# Shaping a minibinder against a DUF1801 protein

A tryptophan sits in a loop of the DUF1801 domain-containing protein from Sphingomonadaceae, offering a broad aromatic face to a binding partner. It marked one part of the site for a 70-residue helical minibinder. All structures and binding outcomes here were computed from models of the complex, and none was measured.

Target sequence: MSETSNIPEGVRKVFDSYPDSVSHRLYKLRRWILEVADADERIGIIEESLKWGQPSYAPAVTKSGTAVRIDTHCAVEESCALYVHCGTSLVARWRDIYGGLAFDGNRAVIFDPAQPLPKAIVHHCIAMAFTYRLPA

Starting binder: LELFKELFRKMREVGPAGQEPYFNIFNAHFKKLSREERLKVIEAVKKVQKEEGYGDEMDETIEYLEDLVN

This is the structural model for those sequences.
């Protein structure tokens, strides 16, 4: 898929611990995270790790933006979600642009398992996170 | 200074799902500090993370605080 196609063993185990339908959607989010980073040279190399037991993706070399984590969310059974640090303005900006989505405080956008993942919206949210520290 | 350390510990304890209220209190007080005072708080919470064995889980919070100094 991308330059970081090998998944760290600890991260892979977390993905494989979910029910298959959830795991499939989380793997899709992972693919899109890596695609966004690959498409924009300002983002550079993505560090893939676990934070709070959740897969975490950060532009660790360039520091162009902030980390994105992916996981389920307890508010919606079998959901998947993008997570960012609650001190950022990202969720507020996502809510302002994409008011039809579900959000949790300042930390998450939540995707309904009954709907296909909205690729363009997800790509945009990821890109905003990964360019968070860049000038406008 | 002791307030900031206590809030930092609480945020680590409750995890990312529960930390936002404590972060909001931390952040409101932190933003009122001078640059020199902010640096002292950052050093203190880094020491808490190191000494209490948090690993790297609070790194994103520390990065946020450092962004407010720079």
């Amino acid at each position: 898929m991308s330059e970081t196609s090998n998944i760290p063993e600890g991260v892979r185990k977390v993905f494989d611990s979910y029910p298959d339908s959830v795991s499939h959607r989380l793997y899709k989010l992972r693919r899109w995270i890596l695609e966004v980073a690959d498409a924009d040279e300002r983002i550079g190399i993505i560090e893939e790790s676990l934070k709070w037991g959740q897969p975490s993706y950060a532009p660790a070399v360039t520091k162009s933006g902030t980390a994105v984590r992916i996981d389920t969310h307890c508010a919606v059974e079998e959901s998947c979600a993008l997570y960012v640090h609650c001190g950022t303005s990202l969720v507020a900006r996502w809510r302002d642009i994409y008011g039809g989505l579900a959000f949790d405080g300042n930390r998450a956008v939540i995707f309904d398992p009954a709907q296909p993942l909205p690729k363009a919206i997800v790509h945009h949210c990821i890109a905003m996170a990964f360019t968070y520290r860049l000038p406008a | 200074l002791e307030l900031f350390k206590e809030l930092f510990r609480k945020m680590r304890e409750v995890g990312p799902a529960g930390q936002e209220p404590y972060f909001n209190i931390f952040n409101a007080h932190f933003k009122k500090l001078s640059r020199e005072e902010r640096l002292k708080v950052i050093e203190a919470v880094k020491k808490v993370q190191k000494e209490e064995g948090y690993g790297d889980e609070m790194d994103e919070t520390i990065e946020y605080l450092e962004d407010l100094v720079n």

In the starting model, binder residues R12, P16, E57 and M58 surrounded that tryptophan, W52. The binder's second and fourth helices met the target's H85–G87 loop, its E20 hydrogen-bonded to target N106, and its acidic residues paired with target K51 and R133. Each variant was made from the best design so far, the parent sequence, and compared with it. Substitutions always refer to the binder.

## P16Y/A17P/D59S

Loop residue P16 rested on target W52, A17 grazed target R107, and D59 in helix 4 had no steady partner. Predicted affinity went down.

Y16 reached additional target residues, R69, Y83 and R107, while P17 met R107 and S59 brushed K51. Binder E20 gained a salt bridge to R107 but lost its hydrogen bonds to N106, a trade that may have outweighed the broader contact.

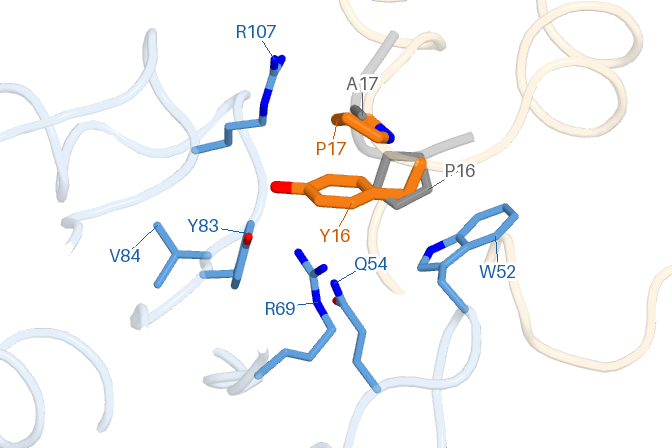
P16Y and A17P near target W52, R69, Y83 and R107, with old side chains in gray, new ones in orange and target residues in blue. These views use one predicted model apiece and draw its polar contacts as dashes; only those that persist from model to model count as bonds in the text.

## G15M/F23M/E63D

Loop residue G15 skimmed target W52, F23 in helix 2 covered H85, C86 and G87, and E63 in helix 4 paired with R133. Introducing these substitutions left predicted affinity about the same.

M15 settled against W52, M23 kept H85 and C86 but lost G87, and the shorter D63 gave up the salt bridge. Gains and losses may have cancelled.

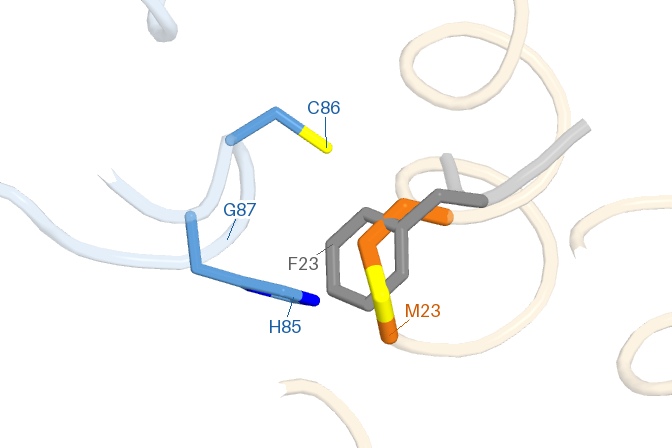
F23M beside target H85, C86 and G87.

## D56Y/E57M/Y64S

Loop residue D56 formed a salt bridge with target K51. In helix 4, E57 lay against W52 and hydrogen-bonded to it through the backbone, while Y64 covered H85 and G87. This variant was expected to bind less tightly than the parent sequence.

It could not be placed reliably on the target, so its contacts are unknown and no single substitution can be blamed.

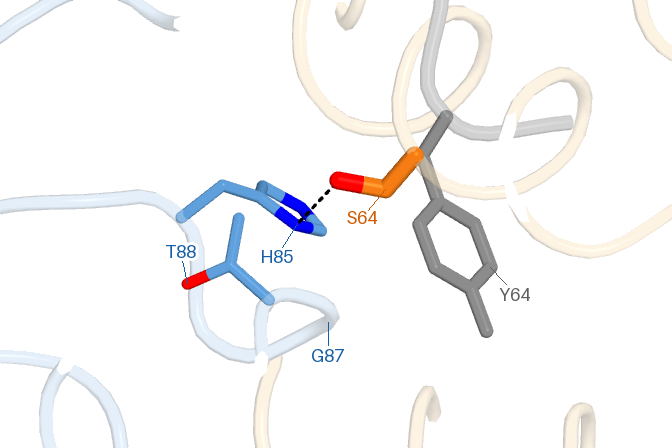
Y64S with target H85, G87 and T88.

## P16W/E20Y/E57L

P16 and E57 flanked target W52, while E20 in helix 2 touched C86 and G105 and hydrogen-bonded to N106. The affinity prediction fell.

Again, no trustworthy binding position emerged. Two large rings might have crowded the site, and tyrosine could not be expected to reproduce glutamate's hydrogen bonds.

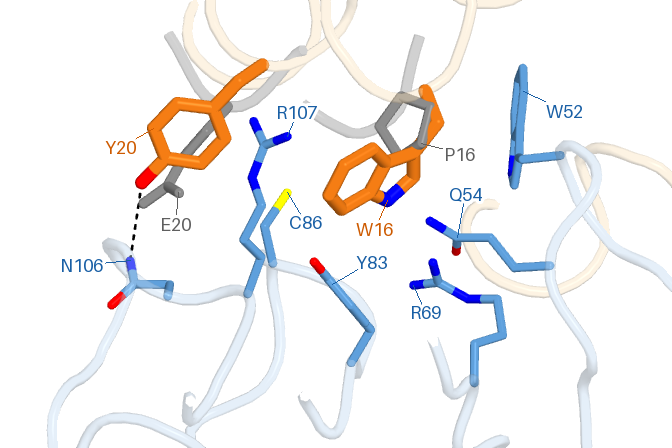
E20Y and P16W among target W52, Y83, C86, N106 and R107.

## E20L/E60D/Y64F

E20 supplied the hydrogen bonds to target N106, while E60 and Y64 in helix 4 leaned on H85, with Y64 also reaching G87. Together, the substitutions decreased predicted affinity.

D60 and F64 preserved their predecessors' contacts, but L20 retained only C86. Leucine's side chain cannot hydrogen-bond, making it the likeliest culprit, though it was not tested alone.

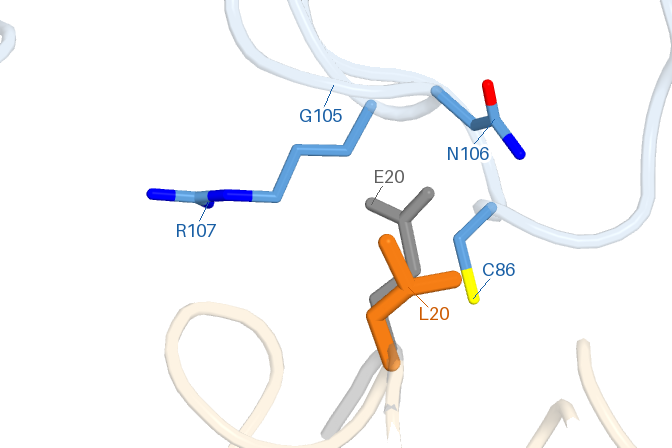
E20L near target C86, G105 and N106.

## N27R

N27 in helix 2 had no consistent contact with the target. The arginine variant was predicted to bind about as well as the parent sequence.

R27 only grazed target G87. Elsewhere, the binder gained hydrogen bonds to H85 and T66 but loosened around W52 and K51, with no apparent net benefit.

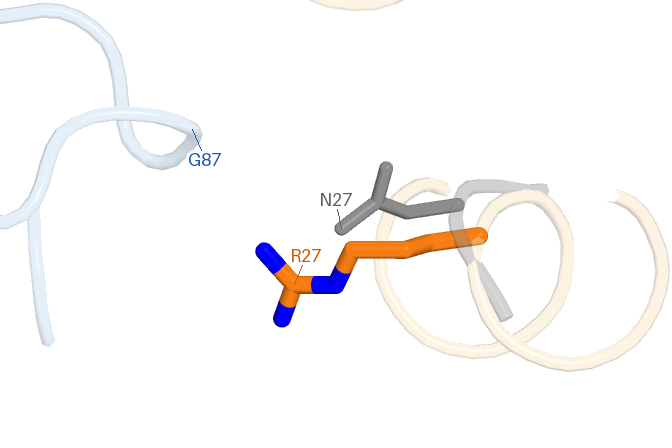
N27R and target G87.

## Y64H

Y64 lay across target H85 and G87. With histidine there, computed affinity stayed roughly flat.

H64 kept H85, touched T88 and hydrogen-bonded to T66, while binder R12's contact with W52 and E57's backbone hydrogen bond disappeared. The position apparently had no strict need for tyrosine.

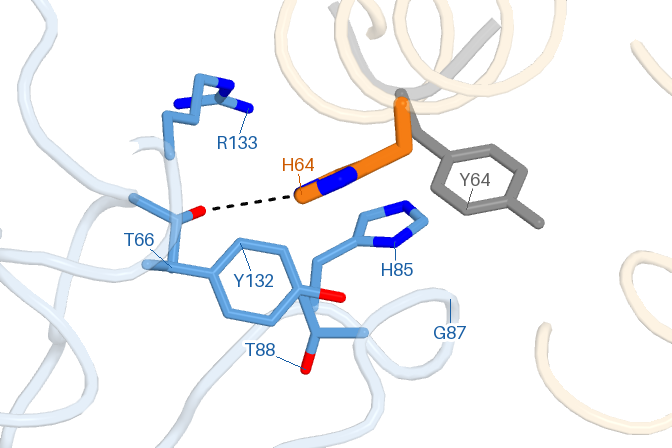
Y64H among target T66, H85, G87 and T88.

## E57K

E57 contacted target W52 through both close packing and a backbone hydrogen bond. Reversing its charge left predicted affinity essentially unchanged.

K57 preserved both interactions, and binder E60 gained a salt bridge to target R69. Lysine and glutamate share a flexible hydrocarbon stem, which probably mattered more against the tryptophan than the charge at the tip.

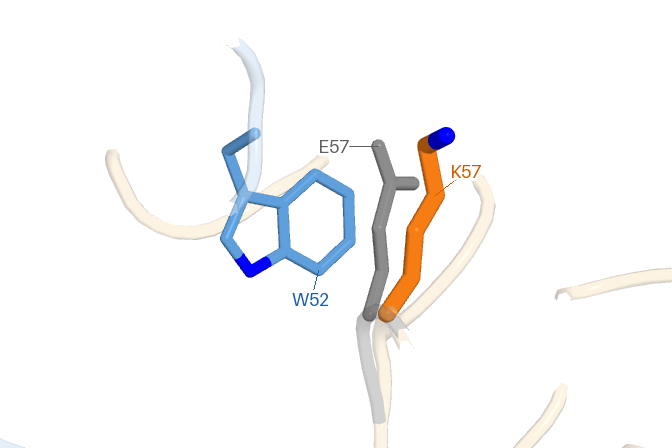
E57K against target W52.

## E57Y

Here the same glutamate beside target W52 became a tyrosine. The variant was expected to bind more weakly than the parent sequence.

Y57 still touched W52 but lost the backbone hydrogen bond, and new salt bridges to target K51 and R69 did not compensate. The bulky ring may have fitted less well than a slender chain. The missing bond is an incomplete explanation, since N27R and Y64H lost it without a clear penalty.

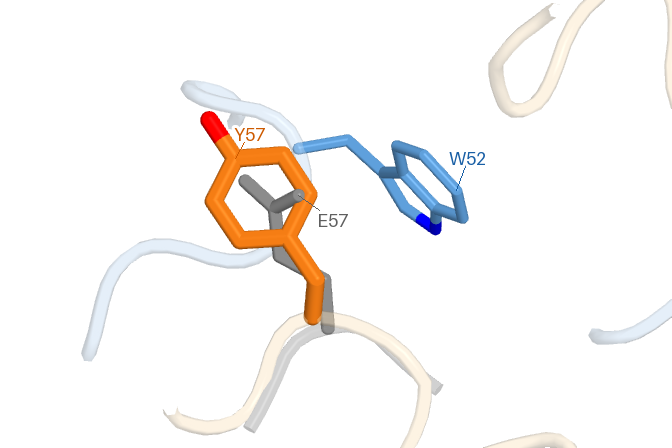
E57Y against target W52.

## N27R/Y64Q/D67W

N27 had no regular partner, Y64 covered target H85 and G87, and D67 in helix 4 formed a salt bridge with R133. Predicted affinity went up, and this variant became the parent sequence.

R27 now hydrogen-bonded to the backbone of G87. Q64 kept H85 and hydrogen-bonded to T66 and R133, while W67 lay against R133, which lost its bridges to the binder. The new polar contacts may have helped, but N27R alone had been neutral and the credit cannot be divided.

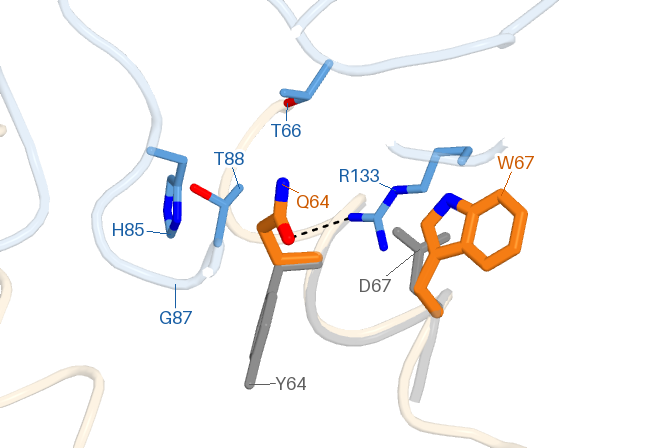
Y64Q and D67W near target T66, H85 and R133.

## W67D

The newly installed W67 rested against target R133. Restoring aspartate increased predicted affinity, giving a new parent sequence that carried only N27R/Y64Q relative to the start.

D67 recovered its salt bridge and binder R12 returned to W52, although Q64 lost its hydrogen bonds to T66 and R133. The arginine seemed to favor an opposite charge over an aromatic face. The previous gain had evidently not required the tryptophan.

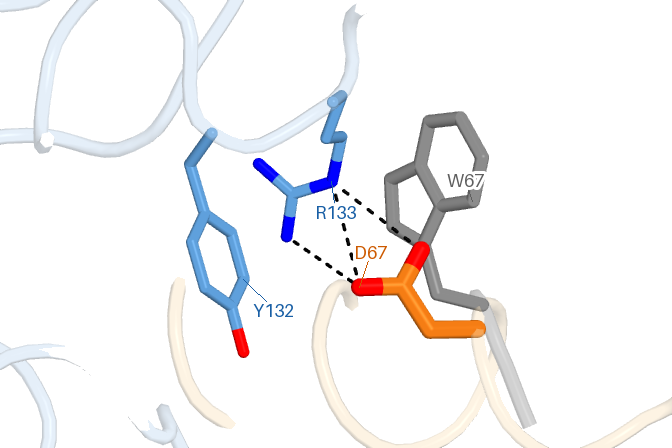
W67D beside target Y132 and R133.

## E20K

E20 still touched target C86 and hydrogen-bonded to the side chain and backbone of N106. The lysine variant was predicted to bind far more weakly than the parent sequence.

No dependable arrangement of the complex was found. Lysine cannot accept hydrogen bonds as a carboxylate does, and its positive charge would sit near target R107. Either could explain why charge reversal was so much costlier here than at position 57.

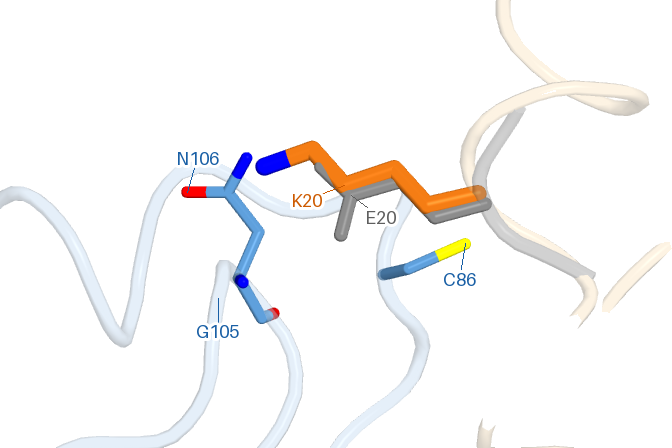
E20K near target C86, G105 and N106, with the variant laid onto the earlier design's pose.

## Q64T

Q64 leaned on target H85. With threonine in its place, the affinity prediction held about level.

T64 touched both H85 and G87, while binder D56 lost its salt bridge to K51. A compact side chain appeared sufficient, but the parent sequence kept Q64.

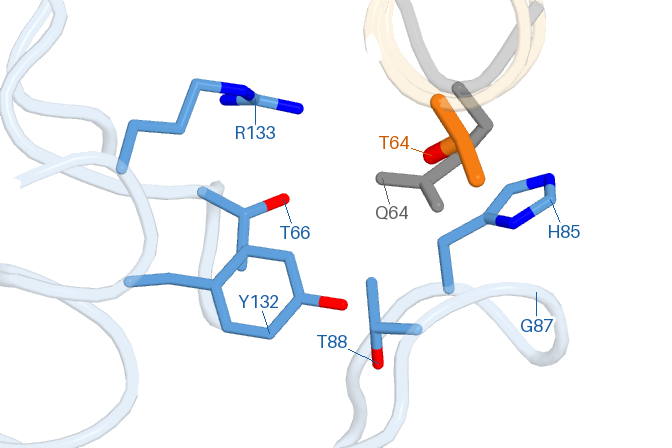
Q64T among target T66, H85, G87 and T88.

## P16H/R27T/Q64N

P16 sat on target W52, R27 hydrogen-bonded to the G87 backbone, and Q64 met H85. These substitutions sharply decreased predicted affinity.

H16 added hydrogen bonds to target Q54 and R107, and N64 touched H85 and G87, but the short T27 lost hold of the target. E57's backbone hydrogen bond to W52 also vanished. As with P16Y, extra contacts at position 16 may have come at the expense of the surrounding fit.

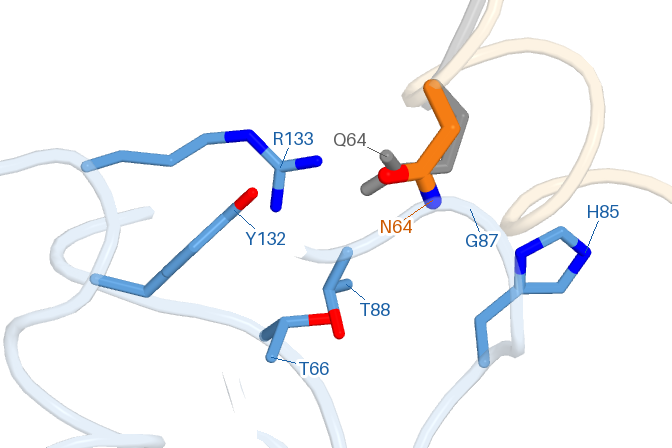
Q64N near target T66, H85 and G87.

## R12S/Q19H/Q64H

R12 in helix 1 lay against target W52. Q19 in helix 2 hydrogen-bonded to H85, which Q64 also touched. The variant was expected to bind much less tightly than the parent sequence.

S12 and H19 made only glancing contacts, whereas H64 kept H85 and hydrogen-bonded to T66. Histidine had been tolerated at 64 before, so suspicion falls on the changes at 12 and 19.

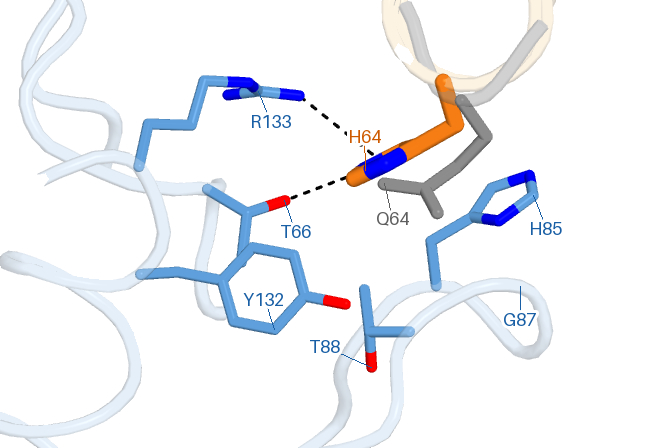
Q64H near target T66, H85 and T88.

## F23T/E57M/T61M

F23 spanned target H85 to G87, E57 met W52, and T61 in helix 4 hydrogen-bonded to H85. Computed affinity dropped steeply.

The modelled binding position was too uncertain to read contacts from. Shrinking F23 while removing T61's hydroxyl plausibly undermined the hold on H85 from both helices, though E57M may also have contributed.

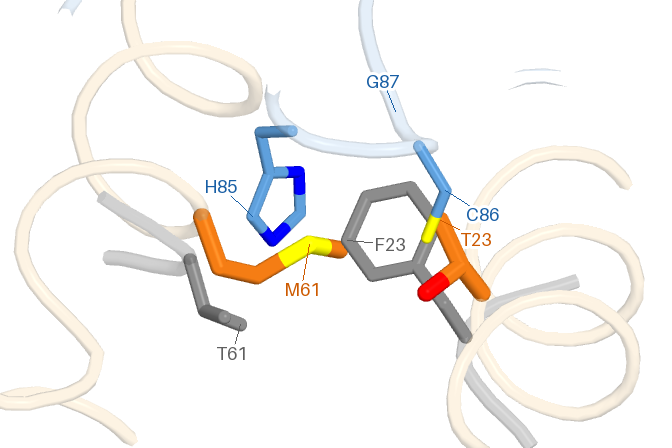
F23T and T61M around target H85, C86 and G87.

## R12V/E20V/E57M

R12 and E57 bordered target W52, and E20 held N106. Introducing the three hydrophobic residues greatly reduced predicted affinity.

V12 scarcely reached W52, M57 touched it without the backbone hydrogen bond, and V20 kept only C86. The binder's Q19 hydrogen bond and D56 salt bridge disappeared too. Nonpolar contact apparently could not replace this polar network.

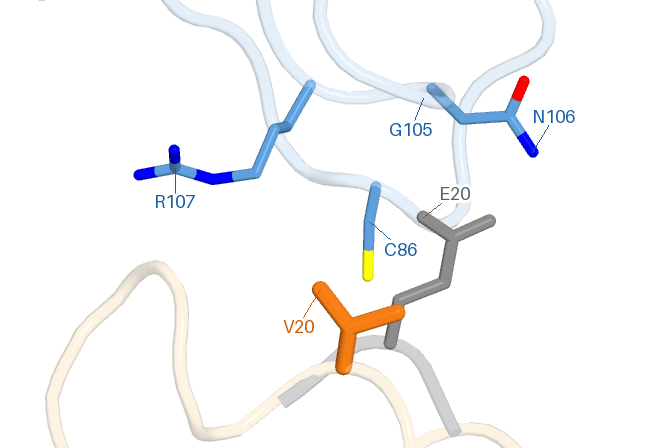
E20V near target C86, G105 and N106.

## L3F/Q49N/Q64T

L3 in helix 1 and Q49 in helix 3 had no lasting target contacts, while Q64 touched H85. This variant was predicted to bind more tightly than the parent sequence and replaced it.

F3 and N49 also stayed clear of the target. T64 met H85 and G87, and binder E60 gained contact with K51 as D56 lost its salt bridge there. Since Q64T alone had been neutral, the other substitutions may have acted through the binder's own fold, but the contacts do not explain the gain.

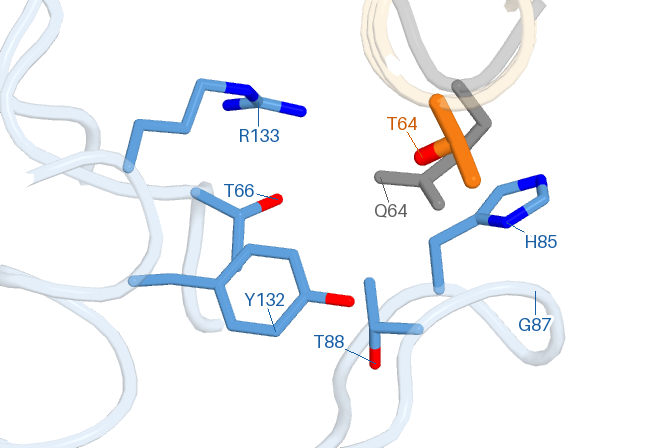
Q64T with target T66, H85, G87 and R133.

## What the predictions favor

The best design carried L3F/N27R/Q49N/Y64T relative to the start. It had a confidently modelled interface and was predicted to bind far better than the starting binder.

Final binder: LEFFKELFRKMREVGPAGQEPYFNIFRAHFKKLSREERLKVIEAVKKVNKEEGYGDEMDETIETLEDLVN

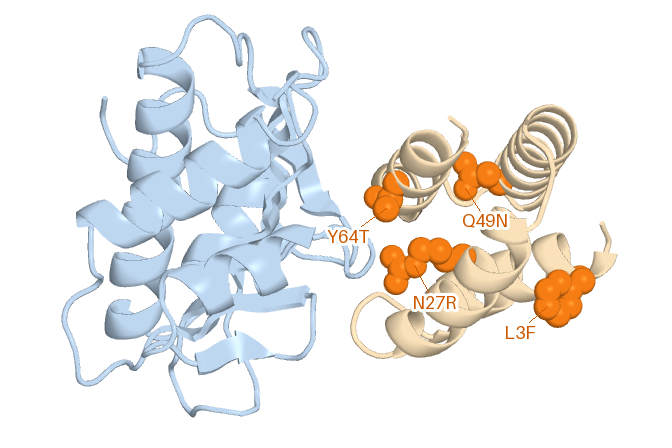
The final complex, with the target in pale blue, the binder in pale orange and side chains that differ from the start as orange spheres.

The predictions favor glutamate at binder position 20, hydrogen-bonding to target N106. Every variant that replaced it fared worse, although only lysine was tested alone. Around target W52, they favor keeping R12, P16 and M58, with a slender, flexible residue of either charge at 57.

At the target's H85–G87 loop, the best model combined a hydrophobic F23 with hydrogen bonds from Q19 and T61 to H85 and from the long R27 to the G87 backbone. Position 64 was more forgiving, accommodating tyrosine, histidine, glutamine or threonine against H85. Acidic residues suited the target's positive charges: D59 and E60 paired with K51, and E63 and D67 with R133, with aspartate preferred over tryptophan at 67.

The predictions argue against lysine at 20 and tyrosine at 57. Less certainly, because these changes came in combinations, they discourage rings larger than proline at 16, hydrophobic residues at 20, short side chains at 12, 23 or 27, and giving up the hydrogen bonds to H85.